Antibody Fv design against a bacterial phosphohydrolase

The target is a bacterial phosphohydrolase, possibly one domain of a larger protein.

Target sequence: MKYLRVKLTRALVAYFGGDDRRIEHALCVLQQVDRLIDAHPGCDPDIAVASALLHDVGIKVSEEKLGYNNGKTQEEYGPVVAGDMLRNIGFPADKLDVVTKIIGNHHSPSRYDYPELALLKEADRNVNRQEELQHSPDGHPATCVEAR

The site combines a loop around Asn70, the helix start at Gly71 and Lys72, a stretch from Asn105 to Arg111, and a charged helical face from Asp124 to Glu132.

Starting Fv: VH: DVQLQESGPSLVKPSQTLSLTCSVTGDSIVYGEWSWIRKFPGNRLEYMGYVFKRGNTGYNPSLKSRISITRDTSKNQYYLDLNSVTTEDTATYYCANDSEGYWGQGTLVTVSA VL: DIVLTQSPATLSVTPGNSVSLSCRASQSIDDELHWYQQKSHESPRLLIKYASTLESGIPSRFSGSGSGTDFTLSINSVETEDFGMYFCQQAKPSLLTFGGGTKLEIK

Predicted complex (target, then binder):
């Protein structure tokens, strides 16, 4: 899809607003997806990009309704939010269905054989590991772009 | 190969705090939901709670006033503290990441005067 | 809170015969049900995820069926290694819960 990254990044920034950490996390996951996609044969680039950018959109709804989030609440709330955002930019309906299923399963045991689901899980794991090390009690803030 | 190993006392007196450690090797506890589950005499399993990324937790409501699950990502360990134990807390305690299918071997904790 | 009721509590079977174990949820959980096996002195092992999907490495004699409130674990031609406890677990967004278990023992 033409300009997918720009369209989804704009939508993501509008959705999270001043929550820079969640926006930066999504961009770092996309960076990992770009690095890893060749090791996951059969991935659709549009599905992989959309999944990376939108996988955490359920967190905001979870925290507004419940005051907390976990893997299950993200999977419950994320698909509807992501689906609406994708429809709004004209994302193909068949690929939209796959992205929302991936988001609805990105923490739980894999329900589907989508290569983009396996790719997203690996990318998200890597970014979370990096972020935790960089936010240690030593107080060293960093983004994925600060790694050398 | 991911391995989980419970450690801590096998005997705790009533009214004390039961404290257990789960040491994880082969994977980082930064990602995923890392749980405590116990099996009572008579083979009933109870999901006690979890710790999630960034230290977020969820607890079984029946334990919410007594339970604390914490982690130390630098040691790749997470912990169970269960306050004010009674003989009804006698069980085999497991650490687990049940979404990935990883379970510890379990440790029997007896609560007895 | 969702309650899972497993039946029977104990099931005696001669090796080579087939059995079915029941798990009933107090309200619909769609297909969000997993089955675990626990042999004596071992940790629980995941057998079936999402009611019917066999976990990697689990023998094909195990199968799961059902959705909503009524779920079944079937073992075709029980082997001696299959004896032990079987638990269902619901995985809806509420806190995870286990059924009371079914003990599968030699007849």
């Amino acid at each position: 899809m033409k300009y997918l990254r720009v369209k989804l990044t704009r939508a993501l920034v509008a959705y999270f607003g001043g929550d820079d950490r969640r926006i930066e996390h999504a961009l770092c996951v996309l960076q990992q997806v770009d690095r890893l996609i060749d090791a996951h044969p059969g991935c659709d680039p549009d599905i992989a990009v959309a999944s990376a950018l939108l996988h955490d959109v359920g967190i905001k709804v979870s925290e507004e309704k419940l005051g907390y989030n976990n893997g299950k609440t993200q999977e419950e709330y994320g698909p509807v939010v992501a689906g609406d955002m994708l429809r709004n930019i004209g994302f193909p309906a068949d690929k939209l269905d796959v992205v929302t299923k991936i988001i609805g399963n990105h923490h739980s045991p894999s329900r589907y054989d989508y290569p983009e689901l396996a790719l997203l899980k690996e990318a998200d794991r890597n970014v979370n590991r990096q972020e935790e090390l960089q936010h240690s009690p030593d107080g060293h803030p960093a983004t994925c772009v600060e790694a050398r | 190969d991911v391995q989980l190993q419970e450690s801590g006392p096998s005997l705790v007196k009533p009214s004390q705090t039961l404290s257990l450690t789960c040491s994880v090797t082969g994977d980082s506890i930064v990602y995923g939901e890392w749980s405590w589950i116990r099996k009572f005499p008579g083979n009933r399993l109870e999901y006690m709670g979890y710790v999630f990324k960034r230290g977020n937790t969820g607890y079984n409501p029946s334990l919410k006033s007594r339970i604390s699950i914490t982690r130390d990502t630098s040691k790749n360990q997470y912990y169970l503290d269960l306050n004010s134990v009674t003989t009804e807390d006698t069980a085999t305690y497991y650490c687990a990441n049940d979404s990935e299918g990883y379970w510890g071997q379990g440790t029997l904790v007896t609560v007895s005067a | 809170d969702i309650v899972l009721t497993q039946s029977p509590a104990t099931l005696s079977v001669t090796p080579g015969n087939s059995v079915s174990l029941s798990c009933r949820a107090s309200q619909s959980i769609d297909d969000e049900l997993h089955w675990y096996q626990q042999k004596s002195h071992e940790s629980p092992r995941l057998l079936i995820k999402y009611a019917s999907t066999l976990e990697s490495g689990i023998p094909s004699r195990f199968s799961g069926s059902g959705s909503g409130t009524d779920f079944t674990l079937s073992i075709n031609s029980v082997e001696t290694e299959d004896f032990g406890m079987y638990f269902c677990q619901q995985a809806k967004p509420s806190l995870l819960t286990f059924g009371g278990g079914t003990k599968l023992e030699i007849k």

Binder residues are marked heavy-chain or light-chain and numbered sequentially along each chain, not by an antibody scheme; unmarked residues are the target's. Each mutant is built on the best design so far, called the reference. All structures and outcomes here are computed, and none has been checked at the bench.

Mutant 1. Heavy-chain Y50V and S99H replace a tyrosine that hydrogen-bonds to and lies against Asn70, and a serine that touches Pro109. The result is a large predicted loss, with no reliable binding pose. Valine may leave Asn70 unpartnered, or histidine may crowd the proline loop; the effects cannot be separated.

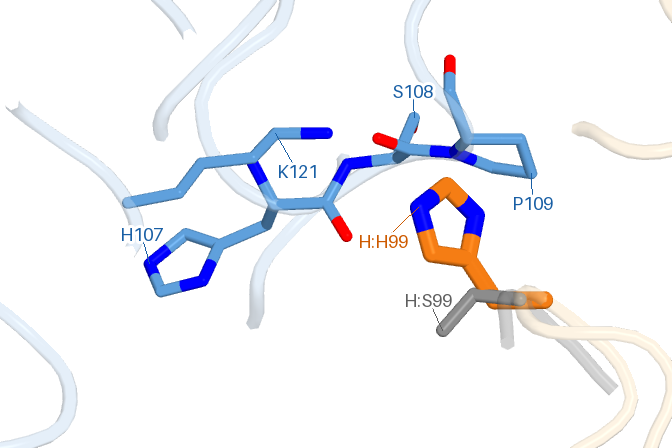
Heavy-chain S99H is overlaid on the reference pose near target His107 and Pro109, with the old side chain gray, the new one orange and target residues blue. Only one of the repeated predictions is pictured each time, with dashes for its possible hydrogen bonds; the text counts only contacts that most of the models share.

Mutant 2. Heavy-chain E33K reverses the charge of a CDR-H1 glutamate that hydrogen-bonds to the Gly71 backbone. The predicted loss is large, and the Fv no longer docks convincingly. Lysine cannot accept a hydrogen bond and may be repelled by nearby Lys72.

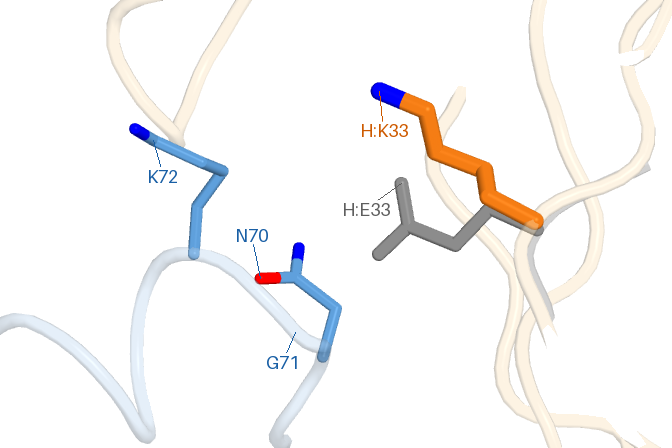
Heavy-chain E33K is overlaid on the reference pose beside target Asn70, Gly71 and Lys72.

Mutant 3. Light-chain K49E changes a framework lysine that hydrogen-bonds to the Ser110 backbone. A large predicted loss follows. The glutamate only grazes Pro109 and Ser110, and heavy-chain Ser99 loses contact with Pro109. A carboxylate probably sits poorly beside a proline ring and backbone carbonyls.

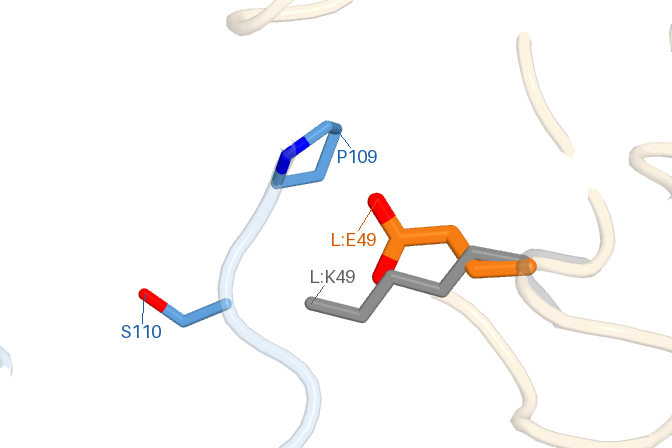
Light-chain K49E is shown with target Pro109 and Ser110.

Mutant 4. Heavy-chain D27P and F52L remove an aspartate salt-bridged to Arg125 and Arg129, and a CDR-H2 ring resting on Asn70, Gly71 and His107. Together they bring a large predicted loss and leave the pose uncertain. Proline lacks the charge and may distort CDR-H1, while leucine offers no flat face; either could be responsible.

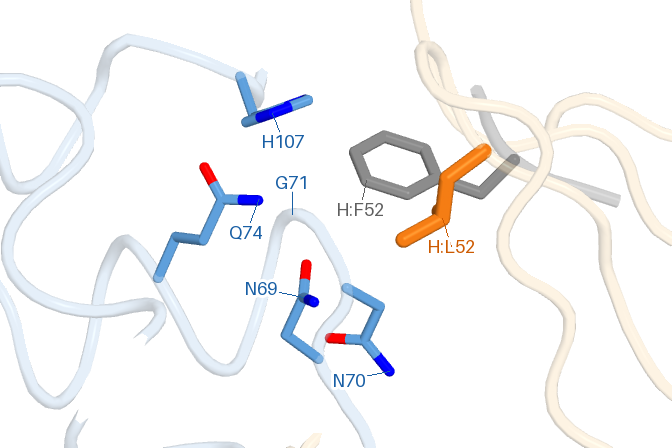
Heavy-chain F52L is shown with target Asn70, Gly71 and His107.

Mutant 5. Heavy-chain F52Q replaces the same ring, and light-chain A91V enlarges a CDR-L3 residue whose backbone hydrogen-bonds to Lys72. The prediction is essentially unchanged. The glutamine still touches Asn70 and hydrogen-bonds to the Asn69 backbone, perhaps offsetting the lost ring contacts, while the valine keeps the Lys72 bond. The reference stays.

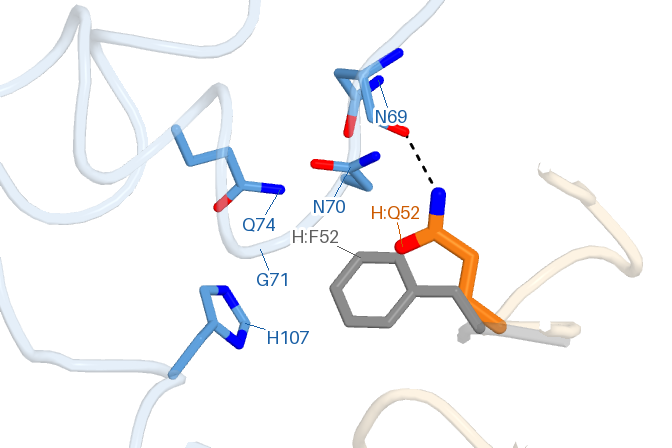
Heavy-chain F52Q is shown with target Asn69, Asn70, Gly71 and His107.

Mutant 6. Light-chain Y50N shortens a CDR-L2 tyrosine that hydrogen-bonds to Asn105 and the Pro109 backbone and lies against Pro109 and Arg111. This swap alone causes a large predicted loss, and no dependable pose emerges. Asparagine is polar, but likely too short to reach the same partners or cover the proline.

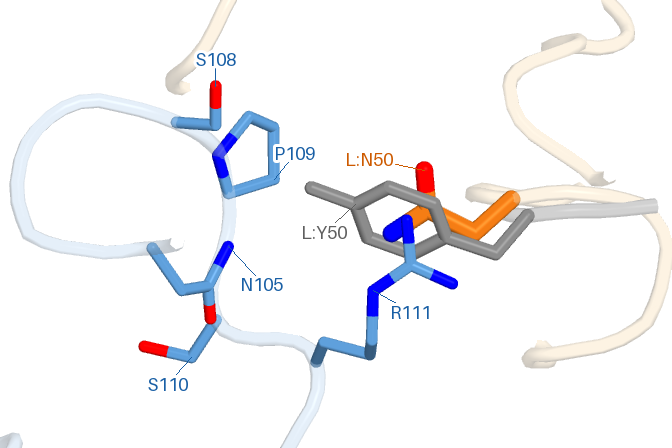
Light-chain Y50N is overlaid on the reference pose near target Asn105, Pro109 and Arg111.

Mutant 7. Light-chain K49L returns to the lysine bonded to the Ser110 backbone. It gives a predicted gain and becomes the reference. Leucine settles against Pro109, and heavy-chain Ser99 trades its Pro109 contact for a hydrogen bond to the His107 backbone. Taken with mutant 3, this suggests that the proline is better served by a nonpolar neighbor than by either charge.

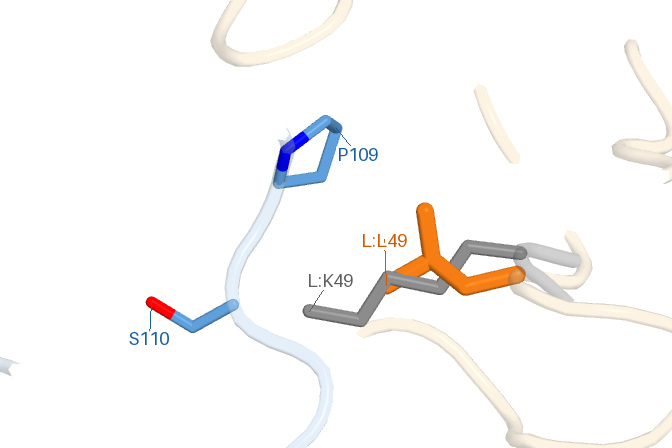
Light-chain K49L is shown with target Pro109 and Ser110.

Mutant 8. Heavy-chain F52E puts an acid in place of the ring on Asn70, Gly71 and His107. The outcome is a large predicted loss. The glutamate touches Asn70 and bonds to the Gly71 backbone, and heavy-chain Lys53 gains a salt bridge to Asp124. However, heavy-chain Tyr31 lets go of His106 and His107, and heavy-chain Glu33 loses Gly71. Since glutamine appeared tolerable here, the charge may be what unsettles these neighbors.

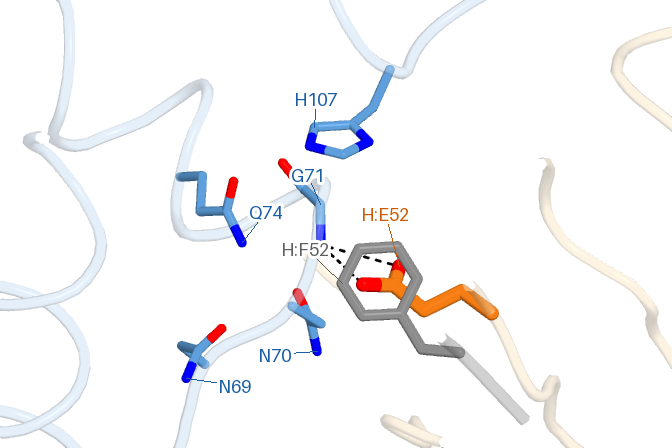
Heavy-chain F52E is shown with target Asn70, Gly71 and His107.

Mutant 9. Heavy-chain D27T and Y31L alter CDR-H1. The aspartate pairs with Arg125, while the tyrosine hydrogen-bonds to Asp124 and the His106 backbone and nestles among His107, Asp124, Arg125 and Asn128. The pair produces a predicted loss. Threonine makes no lasting contact and leucine touches only Arg125, so the missing charge, ring and hydroxyl could each contribute.

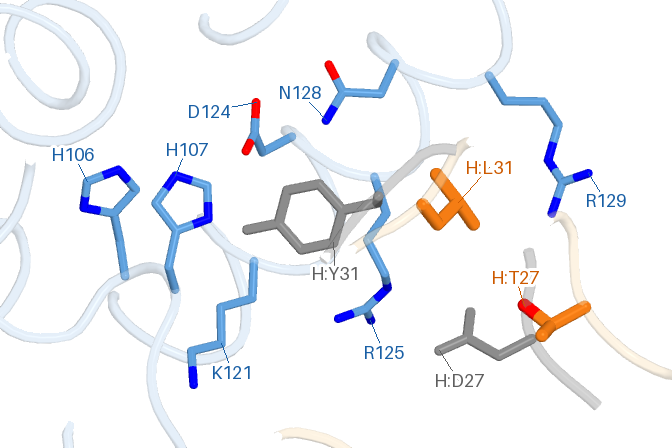
Heavy-chain Y31L and D27T are shown with target His106, His107, Asp124, Arg125 and Asn128.

Mutant 10. Light-chain D31E lengthens an acid salt-bridged to Arg111, and light-chain A91S adds a hydroxyl to a residue that now only brushes Lys72. A predicted loss results. The new glutamate keeps the bridge and the serine's backbone bonds to Lys72, but light-chain Glu32 shifts from Arg111 to Lys72, and heavy-chain Thr73 loses Glu132. These exchanges do not clearly explain the loss.

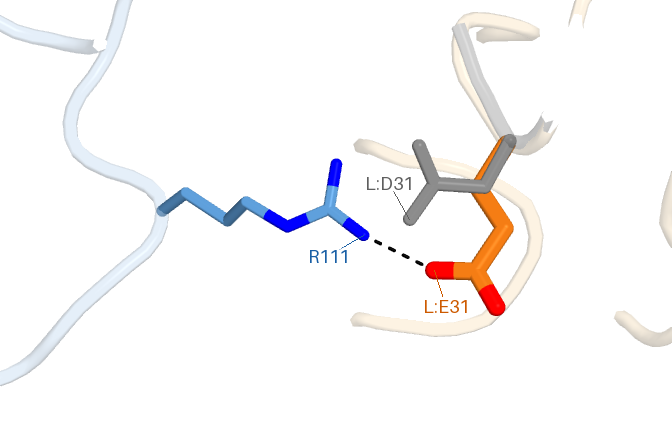
Light-chain D31E is shown with target Arg111.

Mutant 11. Light-chain D31E, at the Arg111 bridge again, comes with light-chain P93A, at a CDR-L3 proline that skims Lys72. This combination yields a predicted gain and is carried forward. The glutamate hardly reaches Arg111 and the alanine has no stable contact, but the light-chain Ala91 backbone bonds to Lys72 and light-chain Ser94 to Asn70. Removing proline may let the loop settle, though neither swap is tested alone.

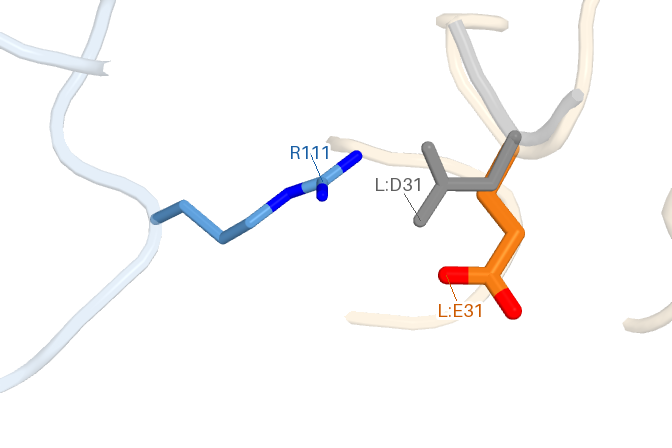
Light-chain D31E is drawn beside target Arg111.

Mutant 12. Heavy-chain S99G strips the serine bonded to the His107 backbone, and light-chain Y50M replaces the tyrosine spanning Asn105, Pro109 and Arg111. The mutant shows a large predicted loss and finds no trustworthy pose. Methionine lacks the ring and hydroxyl, consistent with mutant 6, but glycine may also loosen CDR-H3.

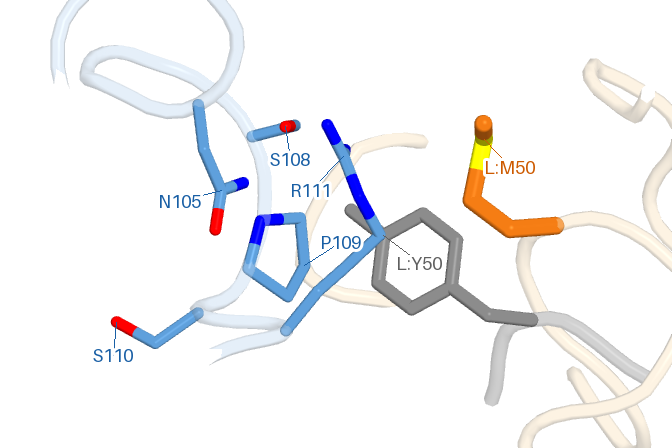
Light-chain Y50M is shown with target Asn105, Pro109 and Arg111.

Mutant 13. Heavy-chain Y31M and light-chain Y50L exchange the tyrosine between His107 and the Asp124 helix and the tyrosine on Pro109. The predicted loss is large, with the docking unresolved. Hydrophobic bulk probably cannot replace rings that also hydrogen-bond, though each swap's share is unknown.

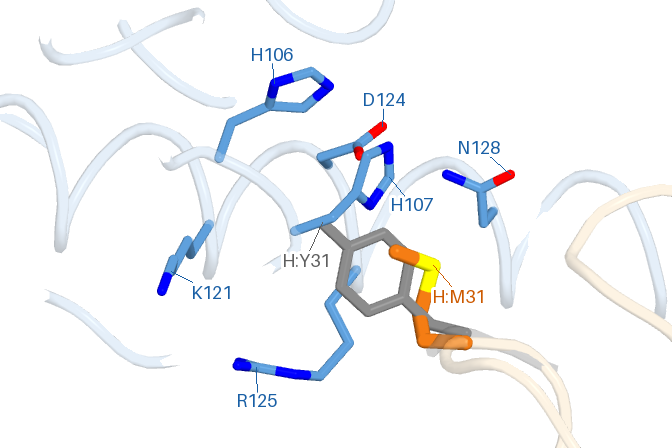
Heavy-chain Y31M is shown with target His106, His107, Asp124, Arg125 and Asn128.

Mutant 14. Heavy-chain V30T changes a valine lying against Asn128, Arg129 and Glu132, and heavy-chain N56D changes a CDR-H2 residue with no persistent contact. A predicted gain makes this the new reference. Threonine keeps Arg129 and Glu132, while the aspartate stays clear of the target. Glu132 bonds to the heavy-chain Arg54 backbone in place of heavy-chain Thr73, and heavy-chain Glu33 releases Gly71. Threonine may suit this charged surface better, but the credit cannot be assigned.

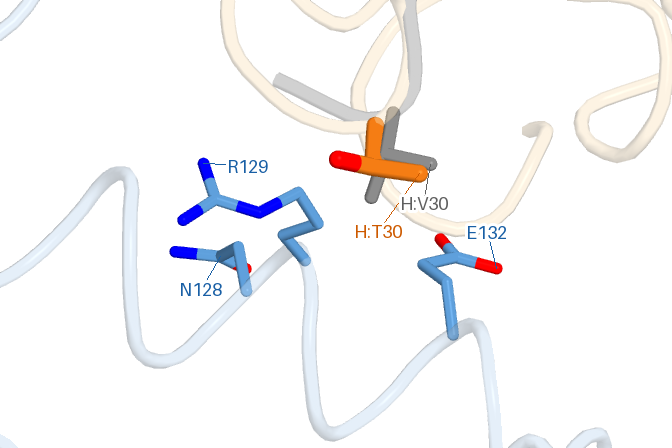
Heavy-chain V30T is shown with target Asn128, Arg129 and Glu132.

Mutant 15. Heavy-chain F52H substitutes a smaller, polar ring for the one on Asn70, Gly71 and His107. It ends in a large predicted loss. Histidine touches only Asn70 and heavy-chain Tyr31 loses His107, although light-chain Glu31 and Glu32 gain salt bridges to Arg111 and Lys72. As in mutant 8, poorer packing around His107 seems to outweigh new ion pairs.

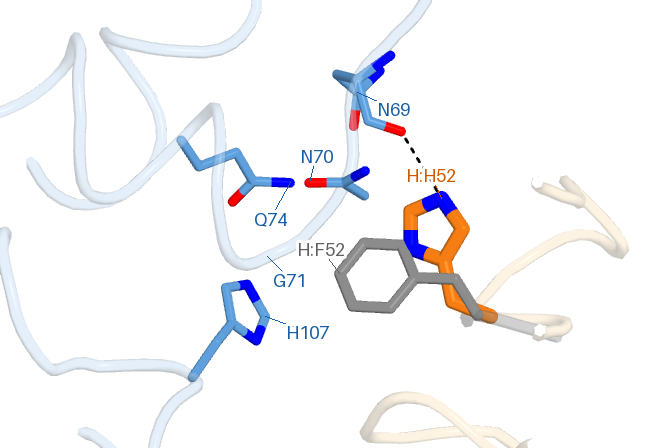
Heavy-chain F52H is shown with target Asn70, Gly71 and His107.

The best design is mutant 14, carrying heavy-chain V30T and N56D with light-chain D31E, K49L and P93A. It shows a large predicted gain over the start, and its interface is modelled with confidence.

Final Fv: VH: DVQLQESGPSLVKPSQTLSLTCSVTGDSITYGEWSWIRKFPGNRLEYMGYVFKRGDTGYNPSLKSRISITRDTSKNQYYLDLNSVTTEDTATYYCANDSEGYWGQGTLVTVSA VL: DIVLTQSPATLSVTPGNSVSLSCRASQSIDEELHWYQQKSHESPRLLILYASTLESGIPSRFSGSGSGTDFTLSINSVETEDFGMYFCQQAKASLLTFGGGTKLEIK

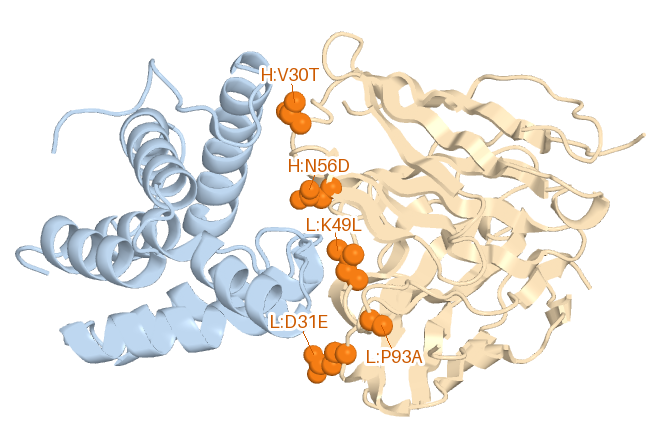
The final complex is shown with the target pale blue, the binder pale orange and the side chains that differ from the start as orange spheres.

The predictions favor aromatic and nonpolar cover over the target's loops. Pro109 is best met by tyrosine at light-chain 50, which also reaches Asn105 and Arg111, and leucine at light-chain 49. Around His107, they favor phenylalanine at heavy-chain 52, where glutamine may be tolerated. Heavy-chain Tyr31 beside His107, Tyr50 on Asn70 and Ser99 at the His107 backbone also look worth keeping, although each was changed only alongside another swap.

Charged partners complete the modelled interface: heavy-chain Asp27 meets Arg125, heavy-chain Arg54 and Arg71 meet Glu131 and Glu132, and light-chain Glu32 meets Arg111. Threonine at heavy-chain 30 and alanine at light-chain 93 are favored as parts of paired swaps.

The predictions argue against lysine at heavy-chain 33, glutamate at light-chain 49, glutamate or histidine at heavy-chain 52, and giving up the tyrosine at light-chain 50. Extra salt bridges do not appear to make up for lost packing around His107.